Engineer: The target is a Cupin 2 conserved barrel domain-containing protein from the Terrabacteria group, with this sequence: MKLYEQHLFDGIGYQKLFHYNAWRVAILNYIDELDCDNITHFQAHLNTDEAFVLLEGEAIIFFLNEDQSIEAVSLQKNVVLNVKKGVYHNHTLSKDAKLLIIENEDTCDENSPHYELSLEQRAFIIKHKVG

The starting antibody Fv, numbered sequentially along each chain, is: VH: EVQLVQSGAEVKKPGSSVKVSCKASGGDFSFHVLSWVRQAPGQGLEWMGAILALLDKTNYAQKFQGRVTITADESTSTAYMELSSLRSEDTAVYYCARLPTPNVPDSYWGQGTLVTVSS VL: NFMLTQPHSVSESPGKTVTISCTRSSGNIENFDIQWYQQRPGSAPTTVIYENNKRPSGVPDRFSGSIDSSSNSASLTISGLKTEDEADYYCQSHDSSIDVTIFGGGTKLTVL

Predicted complex (target, then binder):
Amino acid sequence: MKLYEQHLFDGIGYQKLFHYNAWRVAILNYIDELDCDNITHFQAHLNTDEAFVLLEGEAIIFFLNEDQSIEAVSLQKNVVLNVKKGVYHNHTLSKDAKLLIIENEDTCDENSPHYELSLEQRAFIIKHKVG
Amino acid sequence: EVQLVQSGAEVKKPGSSVKVSCKASGGDFSFHVLSWVRQAPGQGLEWMGAILALLDKTNYAQKFQGRVTITADESTSTAYMELSSLRSEDTAVYYCARLPTPNVPDSYWGQGTLVTVSS
Amino acid sequence: NFMLTQPHSVSESPGKTVTISCTRSSGNIENFDIQWYQQRPGSAPTTVIYENNKRPSGVPDRFSGSIDSSSNSASLTISGLKTEDEADYYCQSHDSSIDVTIFGGGTKLTVL
Repeated sequence: MKLYEQHLFDGIGYQKLFHYNAWRVAILNYIDELDCDNITHFQAHLNTDEAFVLLEGEAIIFFLNEDQSIEAVSLQKNVVLNVKKGVYHNHTLSKDAKLLIIENEDTCDENSPHYELSLEQRAFIIKHKVG
Repeated sequence: EVQLVQSGAEVKKPGSSVKVSCKASGGDFSFHVLSWVRQAPGQGLEWMGAILALLDKTNYAQKFQGRVTITADESTSTAYMELSSLRSEDTAVYYCARLPTPNVPDSYWGQGTLVTVSS
Repeated sequence: NFMLTQPHSVSESPGKTVTISCTRSSGNIENFDIQWYQQRPGSAPTTVIYENNKRPSGVPDRFSGSIDSSSNSASLTISGLKTEDEADYYCQSHDSSIDVTIFGGGTKLTVL
């Protein structure tokens, strides 16, 4: 009988670590697509909240408001930020950033629609470089 | 304190092209969307397209898709609008403008550039 | 795309109040910002209202903007009308979901 598992991920981007029943745990590290200049869309997860914990570095989560304005929230290290299901969001990371992510195991492209950003929305995001 | 100063009036023949410039001062040119808006004599304002210079990304009104090209030179803080295959109905005053957005309320208009298309 | 419809002209006497309407053809007007521009003959437009009801610095408080969800329309109201208010007025909106900017057809205000 195996009593526990240990998981480490120091690679690029998103890596699922494990799941149990409905939920999974992942690490998100920097990848070029998360530079604020390269953010072209937001996504919403229709079937899950998404919890973020900043472990290292710096990160900003962007939210789409109903009036099409964007709200930017800087993550605080070791504070849990829970994004509600159906909320369009994305994030930008510093190159040394590491985030812990918890969400439903069945989260996939089919239940996570994209919202393409306008030029004006991109203009707001590119002002928020981290690191 | 932001100023948008446009190039001078032009007279063009049908079938040719025109390129109008818009120089920005007193602002962070590359980080703001700049729009082009035209107004034919006695007519209303018509949005043509816009550019975000930092990313070199443009968006064009469907009516002008294929005929308009908007570019920018970050080193001179200057945007350009080129309209090709000119017709007499393209006779208008052409404005560059920084229009208000939900996150950025400031707005600025250039003085306008008259383009006359006649044979 | 959507359309913004304005009356072609309105007129009113000095000291009175005038209202210029701007009706959006589709989509709930509450989800979008409406701007208003004043244009005097031979001049570039200037902004008199942004974000539905806000005034830029230097625009007098007799200019006001409002939204009416039931008619899906915006209004520019000018009270205490002055002869220098005689101009063309345009509403404008941007829809970020389709990345399109639309102006209304314009309203000529005459002050008699």

Analyst: All the structures and outcomes here are computed from predictions of the binding interface, not measured.

Engineer: What does heavy T101H do in the first round?

Analyst: It is predicted to bind far more weakly than the starting design, which remains the incumbent. Heavy Thr101 in CDR-H3 rests against target Glu120, and with histidine there the antibody cannot be placed reliably. The ring may be too bulky for a space that suits a small branched side chain.

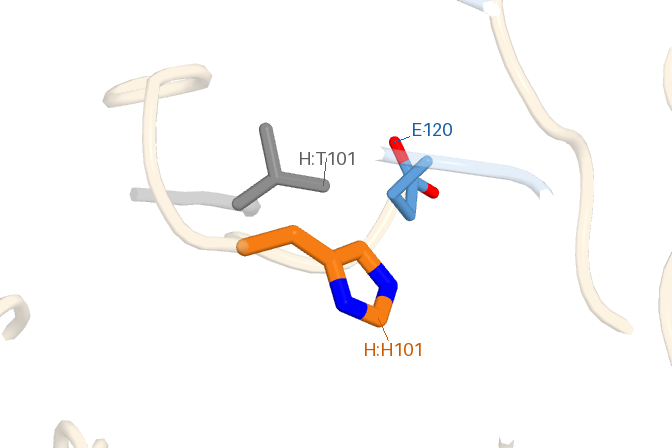
Heavy T101H beside target Glu120, with the old side chain in gray, the new one in orange and the target's residues in blue. In every panel, a dashed line is a polar contact in that particular model; some don't hold up in repeat predictions, and the text doesn't count them.

Engineer: What about heavy L52I?

Analyst: It comes out far behind in the prediction. Heavy Leu52 in CDR-H2 lies against Arg122, Ala123 and Ile126 on a target helix, while the variant has no dependable binding arrangement. Isoleucine is similarly hydrophobic but branches closer to the backbone, so shape probably matters here.

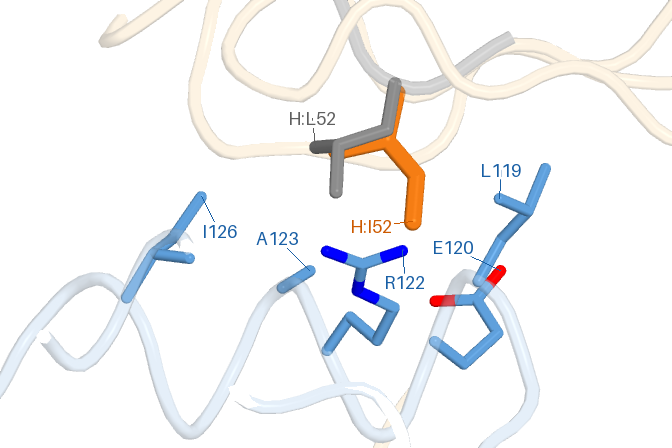
Heavy L52I laid onto the earlier design's pose, with target Leu119, Glu120, Arg122, Ala123 and Ile126.

Engineer: And heavy L55T, in the same loop?

Analyst: That is predicted to destabilize the complex severely. Heavy Leu55 touches target Asp37, Arg122 and Ile126, and with threonine the docking becomes uncertain. A shorter, more polar side chain plausibly fails to cover Ile126 and the hydrocarbon stem of Arg122.

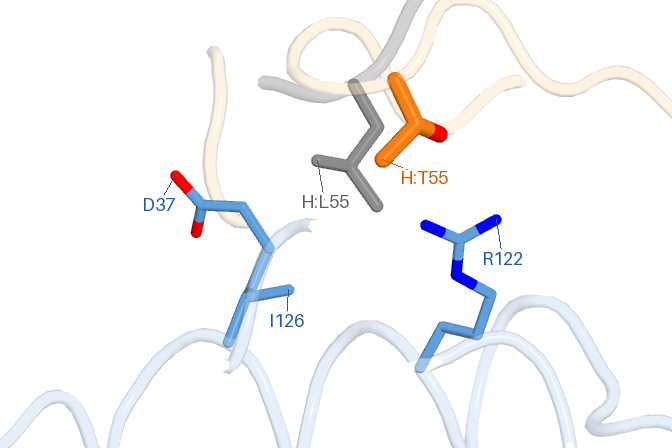
Heavy L55T with target Asp37, Arg122 and Ile126.

Engineer: How does heavy F31Y fare in CDR-H1?

Analyst: It is predicted to bind far more tightly and becomes the incumbent. Both rings lie against target Ile126 and Lys127. Tyrosine adds a hydroxyl, but no new hydrogen bond to the target appears, so the contacts do not explain the gain.

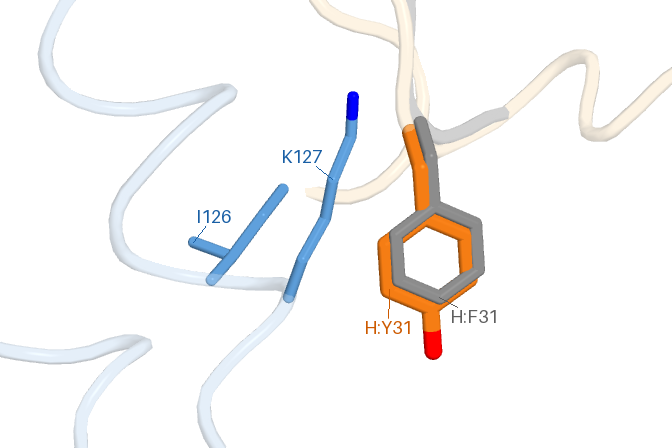
Heavy F31Y with target Ile126 and Lys127.

Engineer: What happens with heavy Y31L?

Analyst: It is predicted to impair binding greatly, so tyrosine stays. Heavy Tyr31 meets target Ile126 and Lys127, whereas the leucine variant yields no trustworthy placement to compare. Hydrophobic character alone seems insufficient at this position.

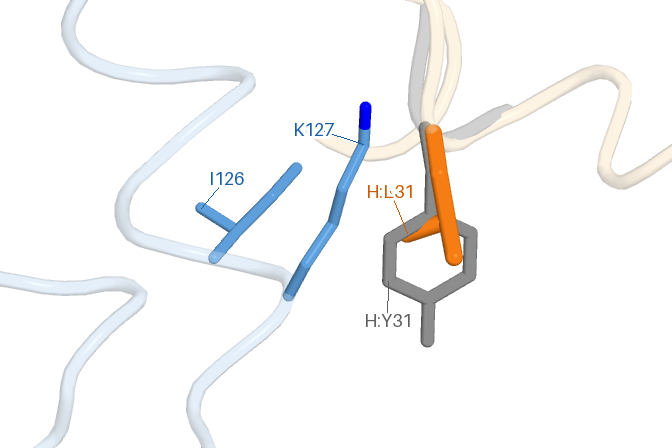
Heavy Y31L beside target Ile126 and Lys127.

Engineer: And the neighboring substitution, heavy H32N?

Analyst: It comes out ahead in the prediction and is carried forward. Heavy His32 only grazes target Lys127, while asparagine forms a hydrogen bond with it. An amide oxygen is a good acceptor for lysine, and the new bond likely accounts for the gain.

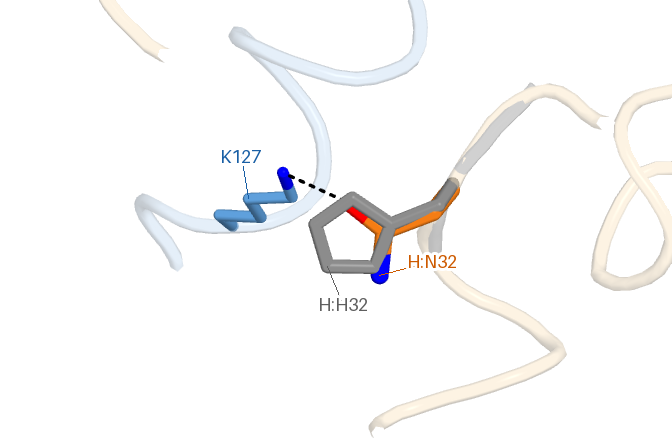
Heavy H32N with target Lys127.

Engineer: What does heavy L52F do?

Analyst: It is predicted to bind much more weakly and is dropped. The fit of heavy Leu52 against target Arg122, Ala123 and Ile126 gives way to an uncertain complex. With both isoleucine and a larger aromatic ring faring badly, the site appears to select for leucine's particular shape.

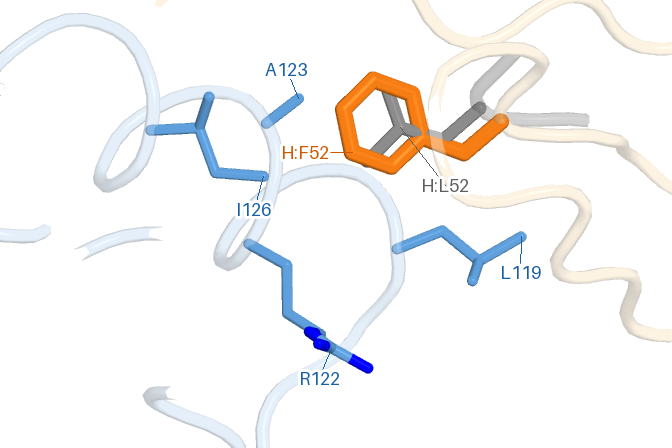
Heavy L52F with target Leu119, Arg122, Ala123 and Ile126.

Engineer: How about light S96T, in CDR-L3?

Analyst: Predicted binding is about the same, and the incumbent stands. Light Ser96 touches target Gln68 and Gln121, bonds to Gln68 through its backbone, and makes a hydrogen bond to target Ser118. Threonine still bonds to Gln68, but merely rests against Ser118 and leaves Gln121. Light Asp95 also loses its hydrogen bond to Gln68, while heavy Asn103 gains packing against target Ser69 and Ile70. These shifts may offset one another.

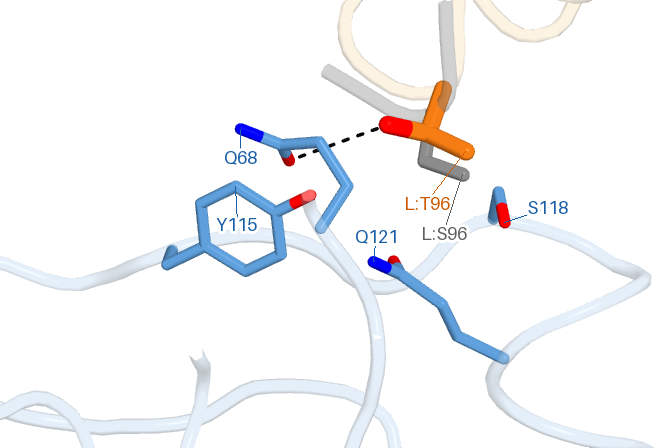
Light S96T with target Gln68, Tyr115, Ser118 and Gln121.

Engineer: What comes of heavy K57W?

Analyst: It is predicted to destabilize the complex greatly, so lysine stays. Heavy Lys57 in CDR-H2 just brushes target Leu119 and Arg122. Tryptophan settles against Leu119, and the antibody shifts. Heavy Asp28 gains a salt bridge to target Lys127, and heavy Leu52 and Leu54 reach target Leu119 and Ala123, respectively. However, heavy Asn32 loses its bond to Lys127, heavy Val33 leaves Leu119, and heavy Leu52 leaves Arg122. Accommodating the large ring apparently costs more than the new contacts return.

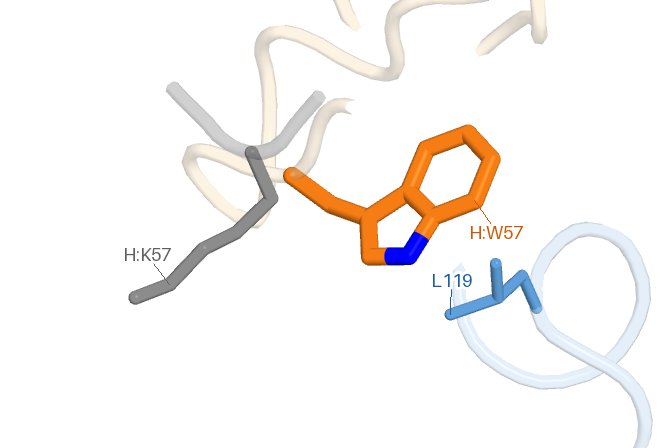
Heavy K57W beside target Leu119, with the old binder laid onto the new pose.

Engineer: And heavy L54K?

Analyst: This substitution is predicted to improve binding and joins the incumbent. Heavy Leu54 in CDR-H2 contacts target Ile126. Lysine keeps that contact and adds a salt bridge to target Asp37. Its long hydrocarbon stem can stand in for leucine while its charged tip reaches the acid, which probably explains the benefit.

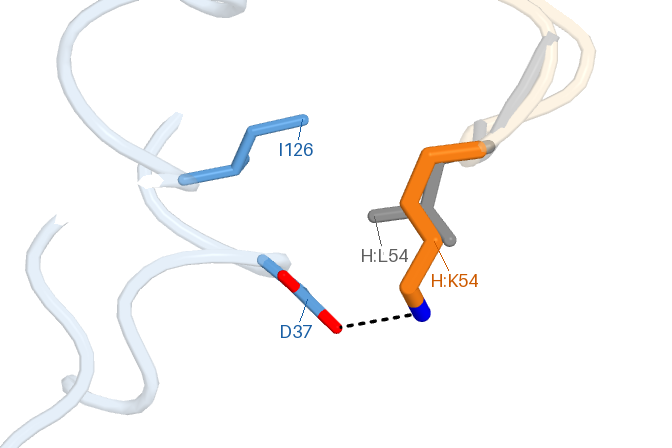
Heavy L54K with target Asp37 and Ile126.

Engineer: What is the effect of heavy N103G?

Analyst: It comes out about level in the prediction and is not adopted. Heavy Asn103 in CDR-H3 touches target Ser69 and Phe124 and makes a hydrogen bond to the backbone of target Ile70. Glycine keeps no lasting contact. Those interactions may be worth little overall, perhaps because a polar group must give up water to make them.

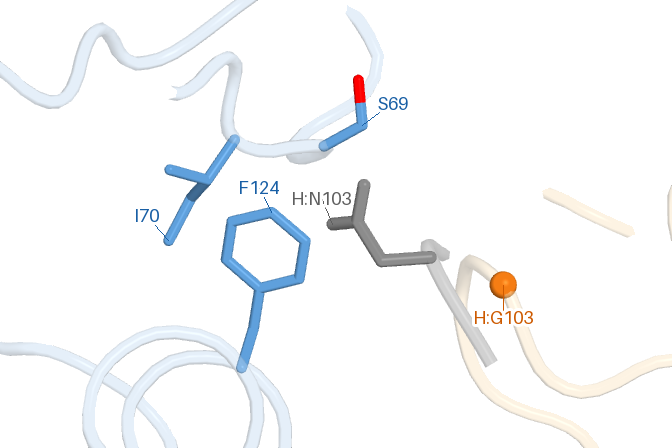
Heavy N103G with target Ser69, Ile70 and Phe124.

Engineer: How does light S96I compare?

Analyst: Predicted binding hardly changes, and serine is retained. Isoleucine only skims target Gln68 and Tyr115, giving up serine's hydrogen bonds to target Gln68 and Ser118. Light Phe32 also loses its packing against Gln68, and light Asp95 its bond to it. Taken with the threonine result, this suggests that the polar network around Gln68 is forgiving.

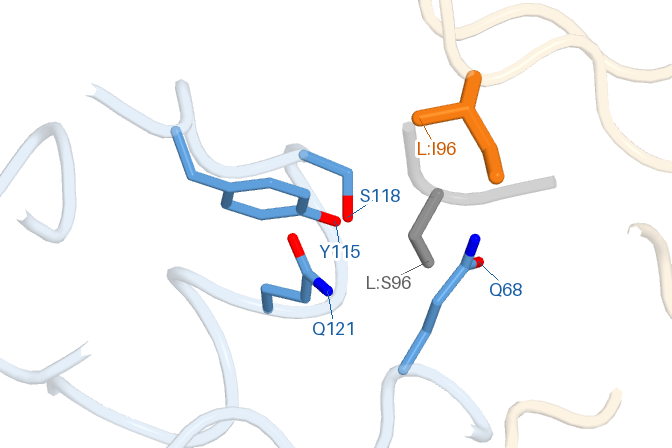
Light S96I with target Gln68, Tyr115, Ser118 and Gln121.

Engineer: What about the round with heavy P102Q + light D33Y?

Analyst: The pair is predicted to stabilize the complex, and both enter the incumbent. Heavy Pro102 touches target Ser69. Glutamine extends that contact to target Ile70 and Phe124 and bonds to the Ile70 backbone, while heavy Asn103 gives up its own Ile70 bond and Phe124 contact. In CDR-L1, light Asp33 has no stable partner on the target, but tyrosine forms a hydrogen bond to target Asp67. Replacing an acid with a donor near another acid makes chemical sense, though neither substitution can be credited alone.

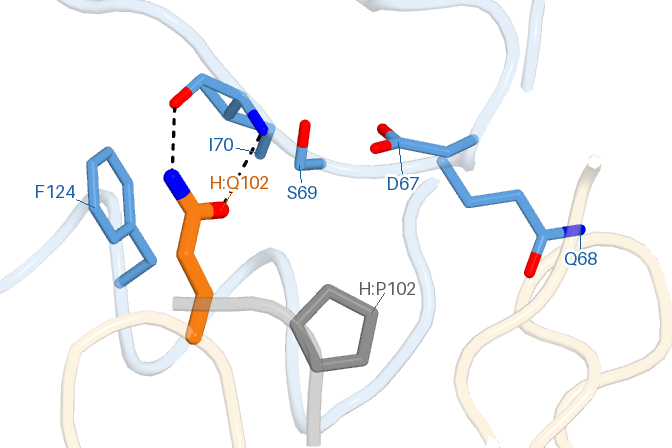
Heavy P102Q with target Asp67, Gln68, Ser69, Ile70 and Phe124.

Engineer: And heavy T101V + heavy Q102P?

Analyst: Together they roughly tie with the incumbent in the prediction, so neither is kept. Valine rests against target Glu120 as the similarly shaped threonine does. Proline touches target Gln68 and Ser69, and the bond to the target Ile70 backbone passes back to heavy Asn103. Heavy Arg98 gains a salt bridge to Glu120, but heavy Lys54 loses its bridge to target Asp37, light His94 its contact with Glu120, and light Ser96 its bond to target Ser118. Heavy Gln102 may be dispensable, or valine may be making up for its loss.

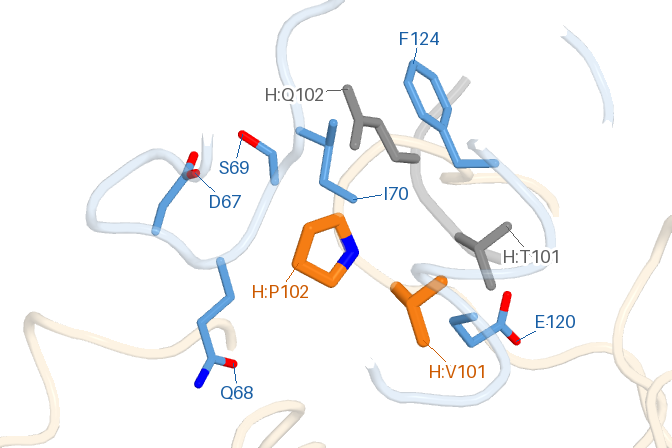
Heavy T101V + heavy Q102P with target Asp67, Gln68, Ser69, Ile70, Glu120 and Phe124.

Engineer: What does heavy Y31S do?

Analyst: It is predicted to bind about as tightly as the incumbent, which keeps tyrosine. Serine holds the contact with target Ile126 and loses the one with Lys127. The contacts do not explain why serine is tolerated when leucine is not. The substitutions adopted in between may lessen the dependence on this position.

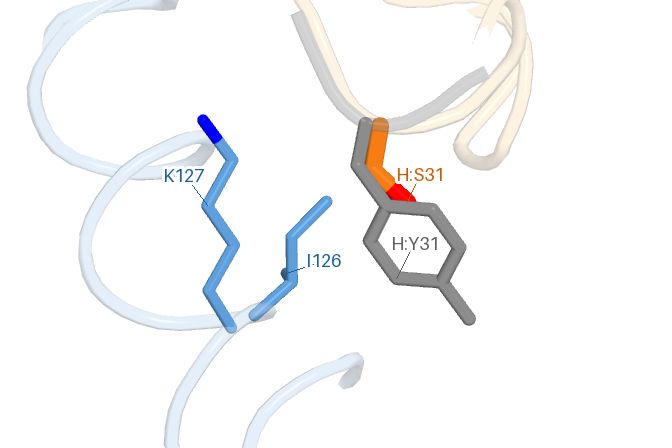
Heavy Y31S with target Ile126 and Lys127.

Engineer: How about heavy V104Q?

Analyst: The predicted stability is essentially unchanged, and valine stays. Either side chain at this CDR-H3 position only grazes target Lys127, so it probably lies too far out to matter much. Heavy Thr101 loses its packing against target Glu120 without an evident penalty.

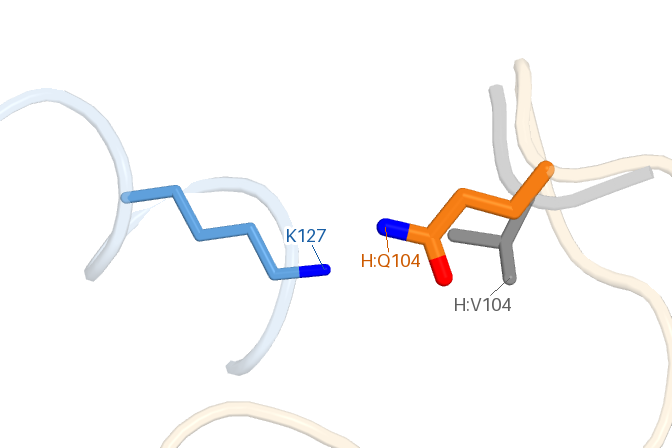
Heavy V104Q beside target Lys127.

Engineer: And heavy Y31E + light F32Q?

Analyst: The pair comes out about even in the prediction and is not carried forward. Glutamate lies against target Ile126 and Lys127 as tyrosine does, with no salt bridge appearing. Light Gln32 replaces phenylalanine's packing against target Gln68 with a hydrogen bond, while light Asp95 loses its own bond there. At target Glu120, heavy Thr101 trades packing for a hydrogen bond and light His94 loses contact. This looks like an exchange of comparable interactions, although the separate effects are unknown.

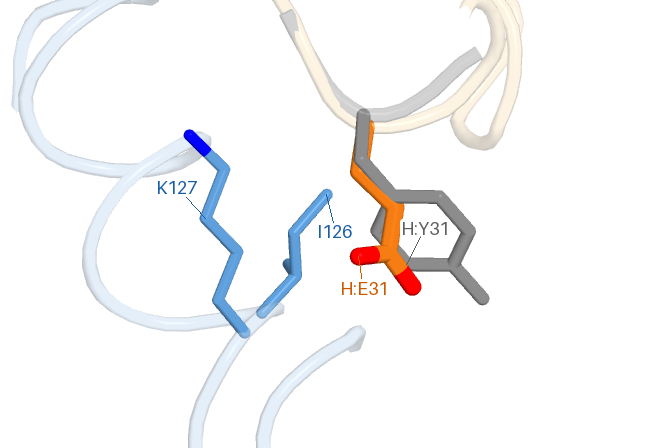
Heavy Y31E with target Ile126 and Lys127.

Engineer: Which design ranks highest overall?

Analyst: The one carrying heavy F31Y + heavy H32N + heavy L54K + heavy P102Q + light D33Y. It is predicted to bind far more tightly than the start, with a confidently modelled interface. Its sequence is: VH: EVQLVQSGAEVKKPGSSVKVSCKASGGDFSYNVLSWVRQAPGQGLEWMGAILAKLDKTNYAQKFQGRVTITADESTSTAYMELSSLRSEDTAVYYCARLPTQNVPDSYWGQGTLVTVSS VL: NFMLTQPHSVSESPGKTVTISCTRSSGNIENFYIQWYQQRPGSAPTTVIYENNKRPSGVPDRFSGSIDSSSNSASLTISGLKTEDEADYYCQSHDSSIDVTIFGGGTKLTVL

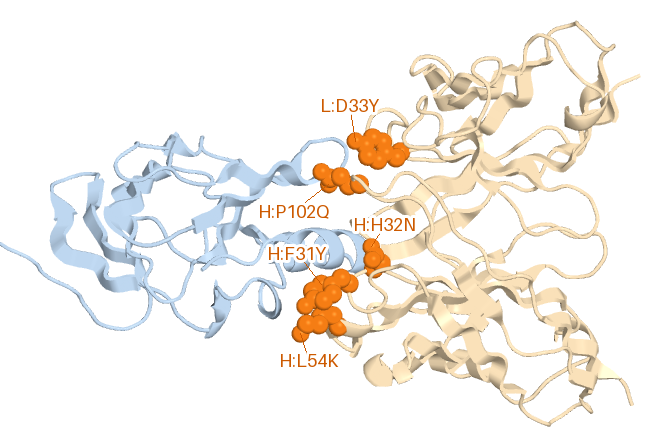
The whole final complex, with the target in pale blue, the binder in pale orange and the side chains that differ from the start as orange spheres.

Engineer: What does this target want from a binder?

Analyst: The predictions favor closely fitted hydrophobic packing along the target helix from Leu119 to Lys127. Heavy Leu52 and Leu55 appear central, covering target Arg122 and Ile126, while heavy Val33 and Asn59 meet target Leu119. Heavy position 101 suits a small branched residue beside target Glu120. Around that core, the predictions favor matched polar partners: heavy Asn32 for target Lys127, and heavy Lys54 for target Asp37. Tyrosine is preferred to phenylalanine or leucine at heavy position 31, though the top design also tolerates serine there, and glutamate as part of a pair.

Along target Asp67 to Ile70, the predictions favor the hydrogen-bonding side chains of heavy Gln102 and light Tyr33, taken together. Heavy positions 103 and 104 and light position 96 accept the substitutions tried. The changes to avoid, by these predictions, are reshaping heavy Leu52, putting a short polar residue at heavy position 55, and introducing bulky rings at heavy positions 57 or 101.